# Substitutions in a nanobody against a clostridial HicB family protein

The starting design was a 118-residue nanobody modelled against a HicB family protein from Clostridia, with its three binding loops (CDRs) gathered around a target strand and a neighbouring helix.

Target sequence: MRNVYPVYFTKTEKNILVEVPDFDILTEGRDMNEAIDMARDAIELKCISMEDDKEDIPDPSRITELDISSGTFAEEGETIVSFVDVDSAEYRRKIDTRTVRRNVALPSWLNYEAGYFAHCI

Starting nanobody: EVQLVESGGGLVQPGGSLTLSCAASGSISNFNAMAWYRQAPGKKRELVAGIFRFGIAKYADSVKGRFTISRDNAKNSVYLQMNSLRAEDTAVYYCAVLAAFGLEVAHWGQGTLVTVSS

Computed backbone of the complex, before any changes:
């Protein structure tokens, strides 16, 4: 499944807070690159979970349907909306190939800055 | 190989206070959130409070103003200060790490019992 979802990114003094309204996902990144990566990984993982549970994946909201001033982090800083592309089939192939190899660490959230879980699969 | 160990549960009188602690073994630097969940008998496990790496916290409506979550990233630990405890706060409290709120918990602790009873 490929789609593009709107994502709220809120800049604070320390980090970028992330909200994905179509999935009620909240996360963060220390900068925009990490925030986008965390958003993509969270949406893709949620989509896989919903597919496995035979749940319908929500369609992306249209920009005109969103009220960013009512977002969870609206009071924490300046919020922008940007779009994040997701590919749950590609993500599933990544996690299915997580068979341990001697010279490759197992994917985990623990090493996402080094591209382990989200990028090394 | 992340393991979470809770402590600080016990019996407390209504109106009393209790501090829960949770220490993680292994690296958790890439999980954005640590959280406390609770499960009362016959009920589903529910989020109580969560906290991001940089200190932004989220609380269930039922505990706002009474509970405070904090974390010490140098110690891989999260704490829940519970004040003004009520009988309905009686539950097993579970420490959790997760990539994001809205996703499944990546690792659970074994739980610590909090009983609020006169």

Residues are numbered sequentially along each chain, not by an antibody scheme. All structures were computed, and every effect described rests on a prediction rather than a measurement.

In the binder's CDR3, Phe101 made a backbone-to-backbone hydrogen bond with Leu26 of the target strand, while Leu103 lay against target Ile25, Ala42 and Lys46. Asn32 in CDR1 hydrogen-bonded to target Thr27 and Glu28. In CDR2, Phe52 covered target Leu17, Phe73 and the stretch from Leu26 to Glu28.

Each variant was built on, and compared with, the best design so far, called the baseline.

## A99N/F101E

The predicted outcome of A99N/F101E for target engagement was a large loss. Binder Ala99 and Phe101 had held target Thr27 and Leu26 through backbone hydrogen bonds, but the variant could not be placed reliably. Glutamate may have been a poor replacement for a ring resting on leucine, although neither substitution was tested alone.

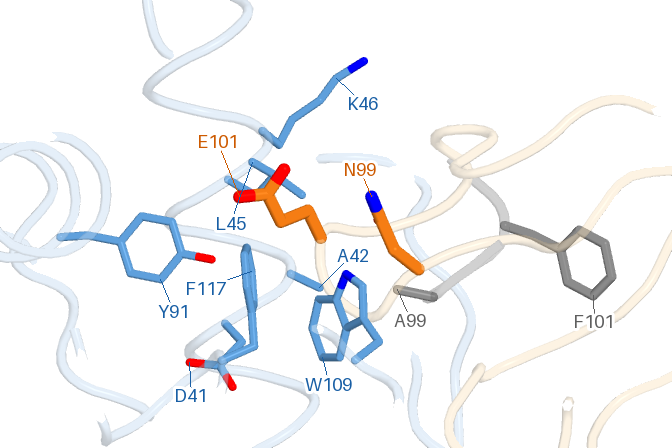
A99N/F101E laid onto the earlier pose near target Asp41, Leu45 and Lys46, with old side chains gray, new ones orange and target residues blue. Dashes in these pictures mark polar contacts in a single prediction; the text goes by what most predictions agree on, which may be fewer bonds.

## G102T/L103R

Against the target, G102T/L103R was predicted to perform far worse than the baseline. Binder position 102 lost its backbone hydrogen bond to target Lys46, and Arg103 left the helix for salt bridges with target Glu19 and Asp24. The pose shifted, and binder Asn32 lost its hold on the strand. The new charge pairs apparently could not repay those losses.

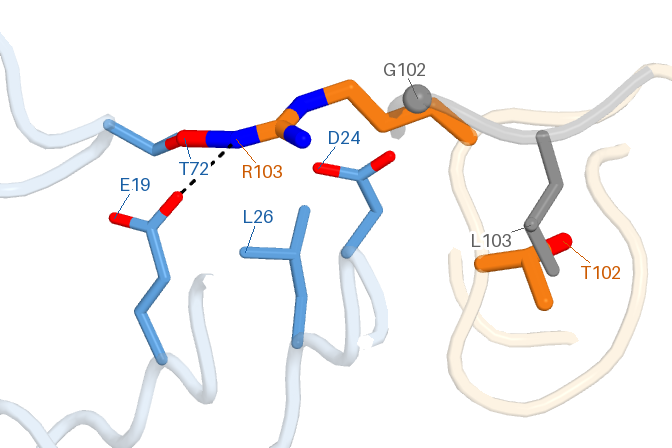
G102T/L103R near target Glu19, Asp24 and Thr72, with the old binder laid onto the new pose.

## K58M/L103W

The binder bearing K58M/L103W was expected to engage far less tightly than the baseline. Binder Lys58 had rested on target Leu26, and Leu103 between strand and helix. No dependable pose emerged, so crowding by the bulky tryptophan is only a plausible explanation.

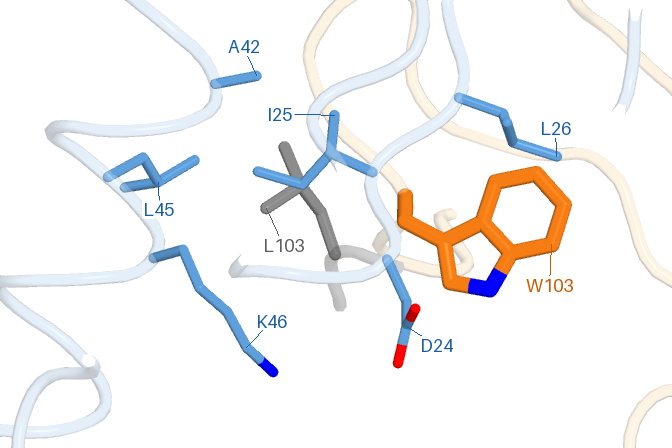
L103W beside target Ile25, Ala42 and Lys46.

## K58I/A100T/F101L

For predicted binding, K58I/A100T/F101L was harmful. On the binder, Ile58 added contact with target Phe73, Thr100 hydrogen-bonded to the strand, and Leu101 kept the backbone pairing, while Phe52 lost target Leu17. These contacts do not readily explain the decline, a reminder that extra hydrogen bonds need not help.

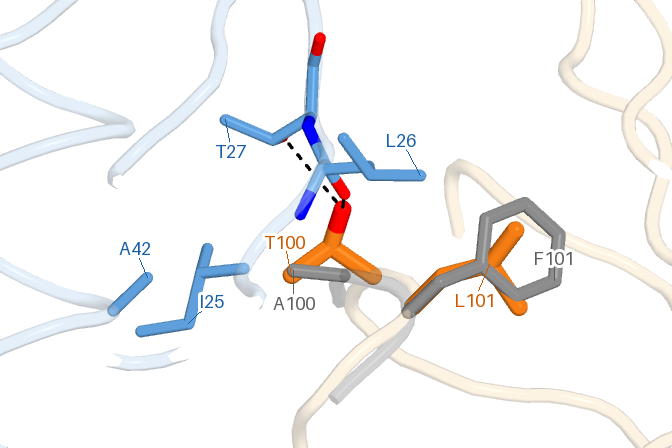
A100T/F101L beside target Leu26 and Thr27.

## N30D/A100G/L103P

The computed outcome of N30D/A100G/L103P was a large loss, with no trustworthy pose. Binder Asn30 had only grazed target Trp109, whereas Ala100 and Leu103 had packed into the interface. Glycine loosens a backbone and proline restricts it, so either could have disturbed CDR3.

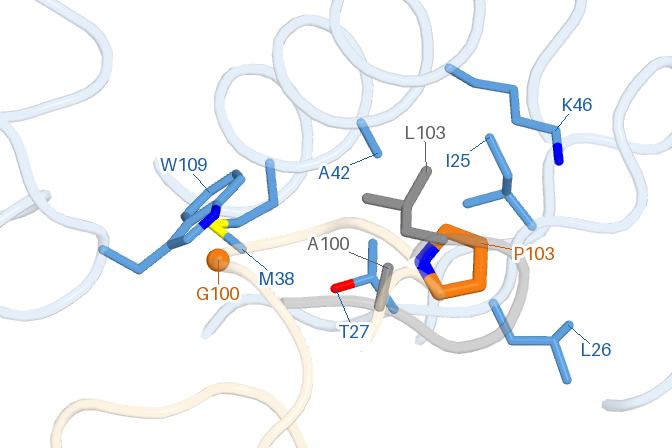
A100G/L103P laid onto the earlier pose near target Ile25, Thr27 and Ala42.

## S27I/F31L

The S27I/F31L variant performed about on par with the baseline in the prediction. Binder position 27 made no lasting contact before or after. Binder Leu31 picked up target Tyr112, while Phe52 lost target Leu17, apparently with little net effect. Neither substitution was kept.

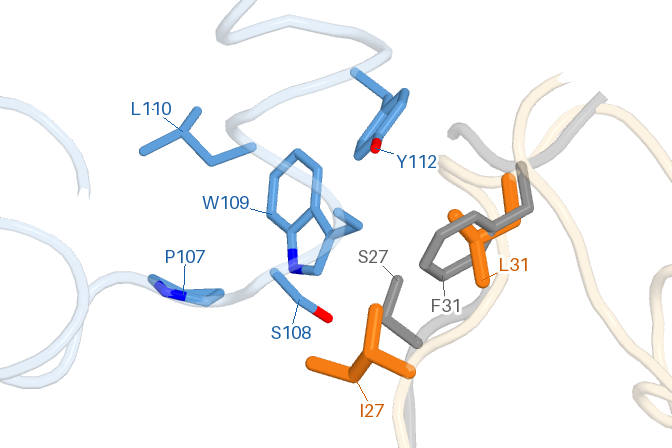
S27I/F31L near target Trp109 and Tyr112.

## N32H/G102S

The binder bearing N32H/G102S was predicted to engage far less tightly than the baseline. Its original residues had hydrogen-bonded to target Thr27, Glu28 and Lys46, and the variant's placement was uncertain. Histidine may not reproduce asparagine's bonding geometry, or CDR3 may need glycine's backbone freedom.

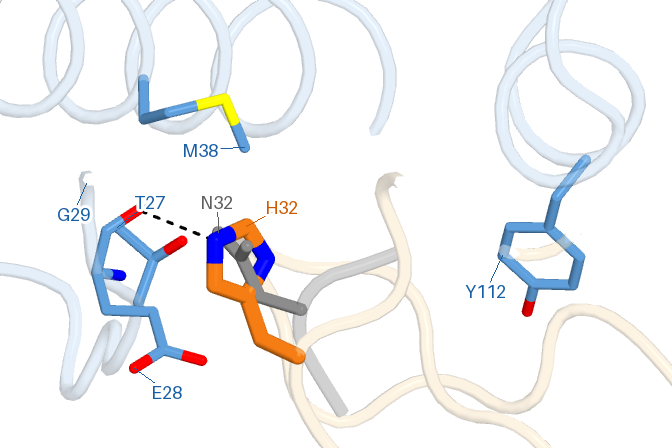
N32H beside target Thr27 and Glu28.

## S27R/N30S

For modelled binding, S27R/N30S was essentially inconsequential. Neither new side chain held steady contact, although the pose shifted and binder Phe54 gained a backbone hydrogen bond to target Glu28. The replaced residues had probably contributed little, and the starting design remained the baseline.

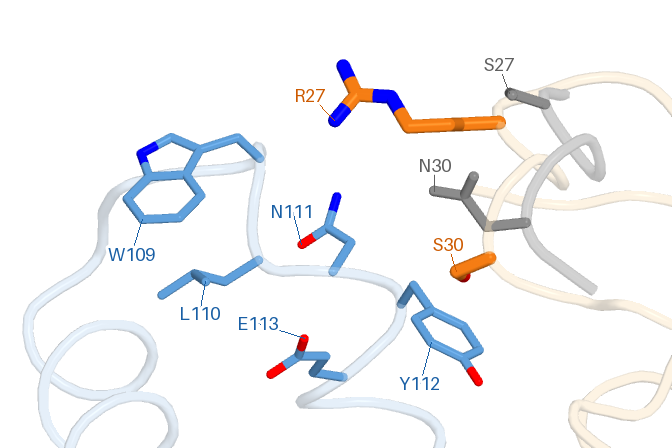
S27R/N30S near target Trp109 and Tyr112.

## N30D/L103M

The predicted outcome of N30D/L103M was a loss. In a shifted pose, binder Asp30 merely brushed target Phe117, while Met103 kept target Ile25 and Ala42 and traded Lys46 for Leu45. Flexible methionine may cost more to hold in place than leucine, but the contacts do not settle the cause.

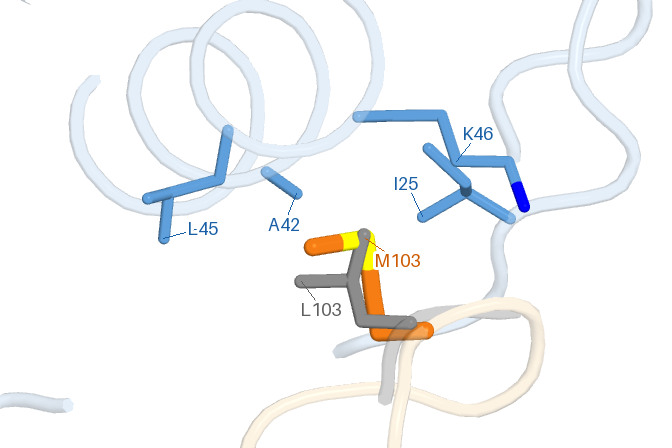
L103M among target Ile25, Ala42, Leu45 and Lys46.

## F54S/I56F

Against the target, F54S/I56F was computed to perform better than the baseline. Binder Phe54 had lain against target Asn15, Glu28 and Arg30, a polar patch; Ser54 instead hydrogen-bonded to the first two. Binder Phe56 kept target Leu17 and also reached Phe73 and Glu76.

Each side chain seemed better matched to its surroundings, though neither can take sole credit. Despite a shift that cost binder Asn32 its hydrogen bonds, this variant became the baseline.

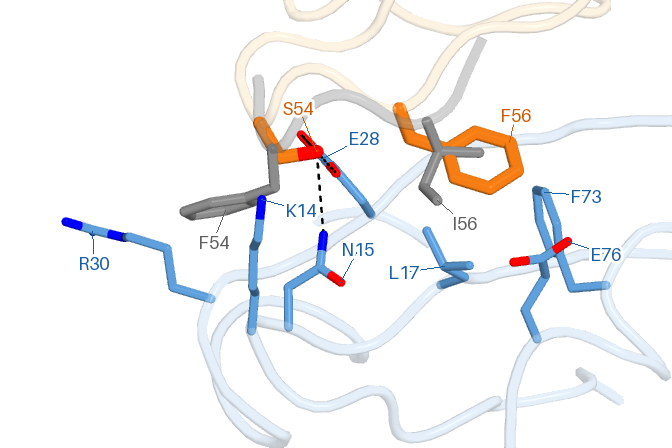
F54S/I56F beside target Asn15, Leu17, Glu28 and Phe73.

## F56M/A100G/L103P

The binder bearing F56M/A100G/L103P was expected to engage far less tightly than the new baseline. Its Met56 lacked the contact with target Phe73, Gly100 only skimmed the strand, and Pro103 gave up all of leucine's steady packing. Binder Asn32 regained its hydrogen bonds, apparently too little compensation for the lost nonpolar contact.

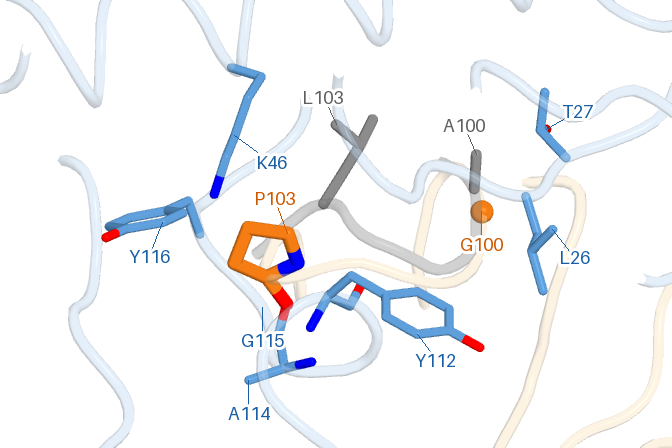
A100G/L103P near target Leu26, Thr27 and Lys46, with the old binder laid onto the new pose.

## S54L/F101Y

For predicted binding, S54L/F101Y was very harmful. Binder Leu54 could not make serine's side-chain hydrogen bonds. In a different pose, binder Tyr101 no longer paired with target Leu26 and instead lay along the helix, hydrogen-bonding to target Asp41. Either lost interaction could have mattered.

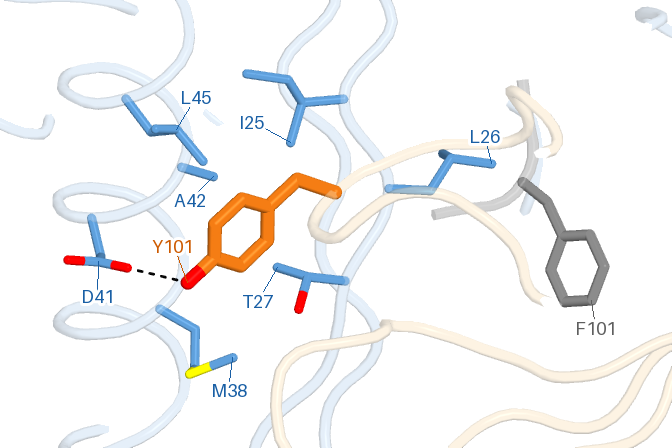
F101Y near target Leu26, Met38 and Asp41, with the old binder laid onto the new pose.

## F52L/F56I

The modelled outcome of F52L/F56I was a loss. Binder Leu52 retained only target Thr27 and Glu28, and Ile56 only target Leu17. Removing both rings left neither position touching target Phe73, which probably weakened CDR2's hydrophobic packing.

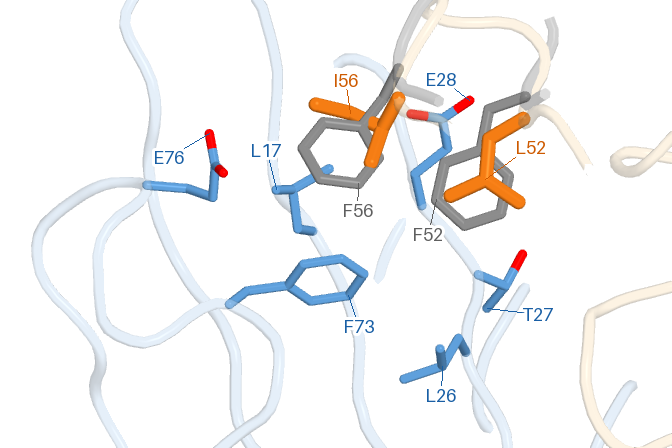
F52L/F56I near target Leu17, Thr27, Glu28 and Phe73.

## S54R/F101W

The S54R/F101W variant was predicted to perform far worse than the baseline. Binder Arg54 replaced serine's side-chain hydrogen bonds with salt bridges to target Glu28 and Glu34, but approached the target's positive Arg30. Binder Trp101 preserved the pairing with target Leu26. Charge repulsion or added bulk may have been responsible.

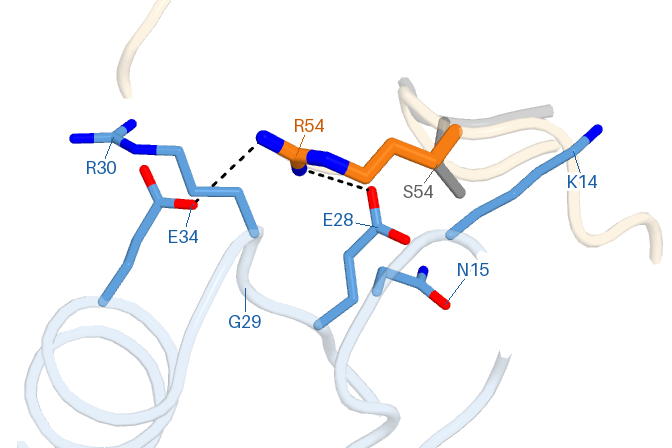
S54R among target Glu28, Arg30 and Glu34.

## A33V/F52L

The binder bearing A33V/F52L was predicted to engage more tightly than the baseline, and replaced it. Its Val33, like the alanine before it, made no steady target contact, and Leu52 lost target Leu17 and Leu26. As the pose shifted, however, binder Asn32 recovered its hydrogen bonds and Phe56 reached target Thr72.

F52L had fared worse alongside F56I, so its partners mattered. Keeping Phe56 may have made leucine acceptable, or Val33 may have adjusted the loops from within.

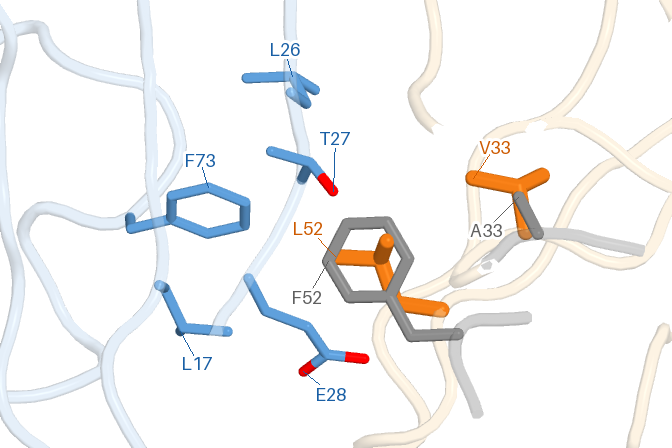
A33V/F52L with target Thr27, Glu28 and Phe73.

## N30R/A99L/L103V

For computed binding, N30R/A99L/L103V was beneficial. Binder position 30, previously marginal, formed a salt bridge with target Asp41. Binder Leu99 kept its backbone bond to target Thr27 and added packing against Met38, Asp41 and Leu45 on the helix. Binder Val103 kept target Ala42 and exchanged Lys46 for Ile25 and Leu45.

Binder Glu104 also escaped the like charge of target Asp53. Fuller coverage of the helix plausibly explained the gain, and all three substitutions were carried forward.

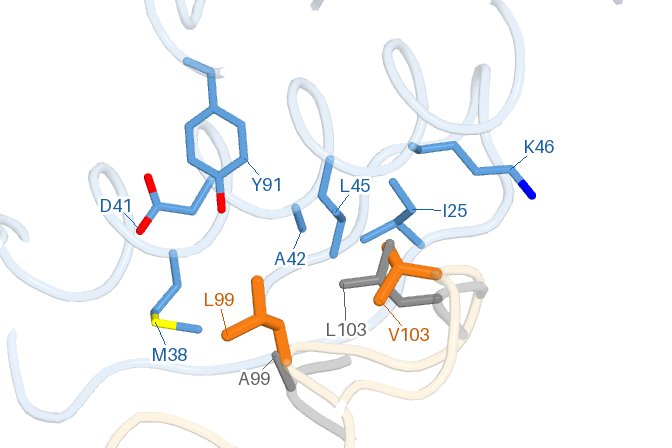
A99L/L103V against target Ile25, Met38, Asp41 and Leu45.

## F56L/V103E

The predicted outcome of F56L/V103E was a loss. Binder Leu56 kept target Phe73 but traded Leu26 and Thr72 for Leu17 and Glu76. Binder Glu103 put a charge against nonpolar target Ala42 and Leu45, touching Lys46 without a salt bridge. That mismatch may have contributed, as may the broken bridge between binder Arg30 and target Asp41.

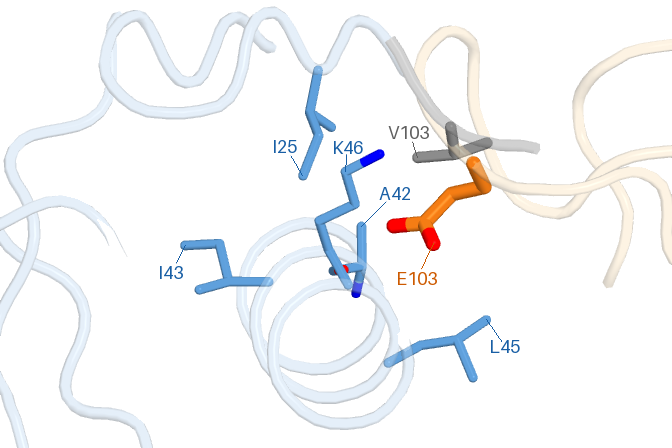
V103E beside target Ala42, Leu45 and Lys46.

## N30R/A33V/F52L/F54S/I56F/A99L/L103V

The best design combined these substitutions. Its interface was modelled with confidence, and it was predicted to engage the target far better than the start.

Final nanobody: EVQLVESGGGLVQPGGSLTLSCAASGSISRFNVMAWYRQAPGKKRELVAGILRSGFAKYADSVKGRFTISRDNAKNSVYLQMNSLRAEDTAVYYCAVLLAFGVEVAHWGQGTLVTVSS

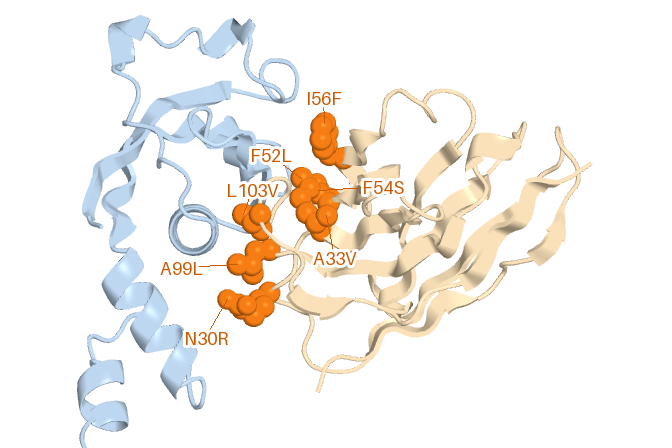
The final complex, with the target pale blue, the binder pale orange and side chains that differ from the start as orange spheres.

The predictions favored a binder that hydrogen-bonds along target Leu26 to Glu28, using its Asn32 and the backbone at positions 53, 54, 99 and 101. In CDR2, they favored a small polar residue at 54 beside target Glu28, and an aromatic ring at 56 against target Phe73, with leucine acceptable at 52 alongside Val33 and Phe56. Facing the helix, they favored a positive charge at binder position 30 and branched hydrophobic side chains at 99 and 103.

They disfavored variants that replaced binder Asn32, Ala100, Phe101 or Gly102, put a large residue at 54, or placed a charge, proline, methionine or tryptophan at 103. Because substitutions always came in groups, these preferences are inferences, but together they favor preserving the strand's hydrogen bonds while adding well-matched contacts around them.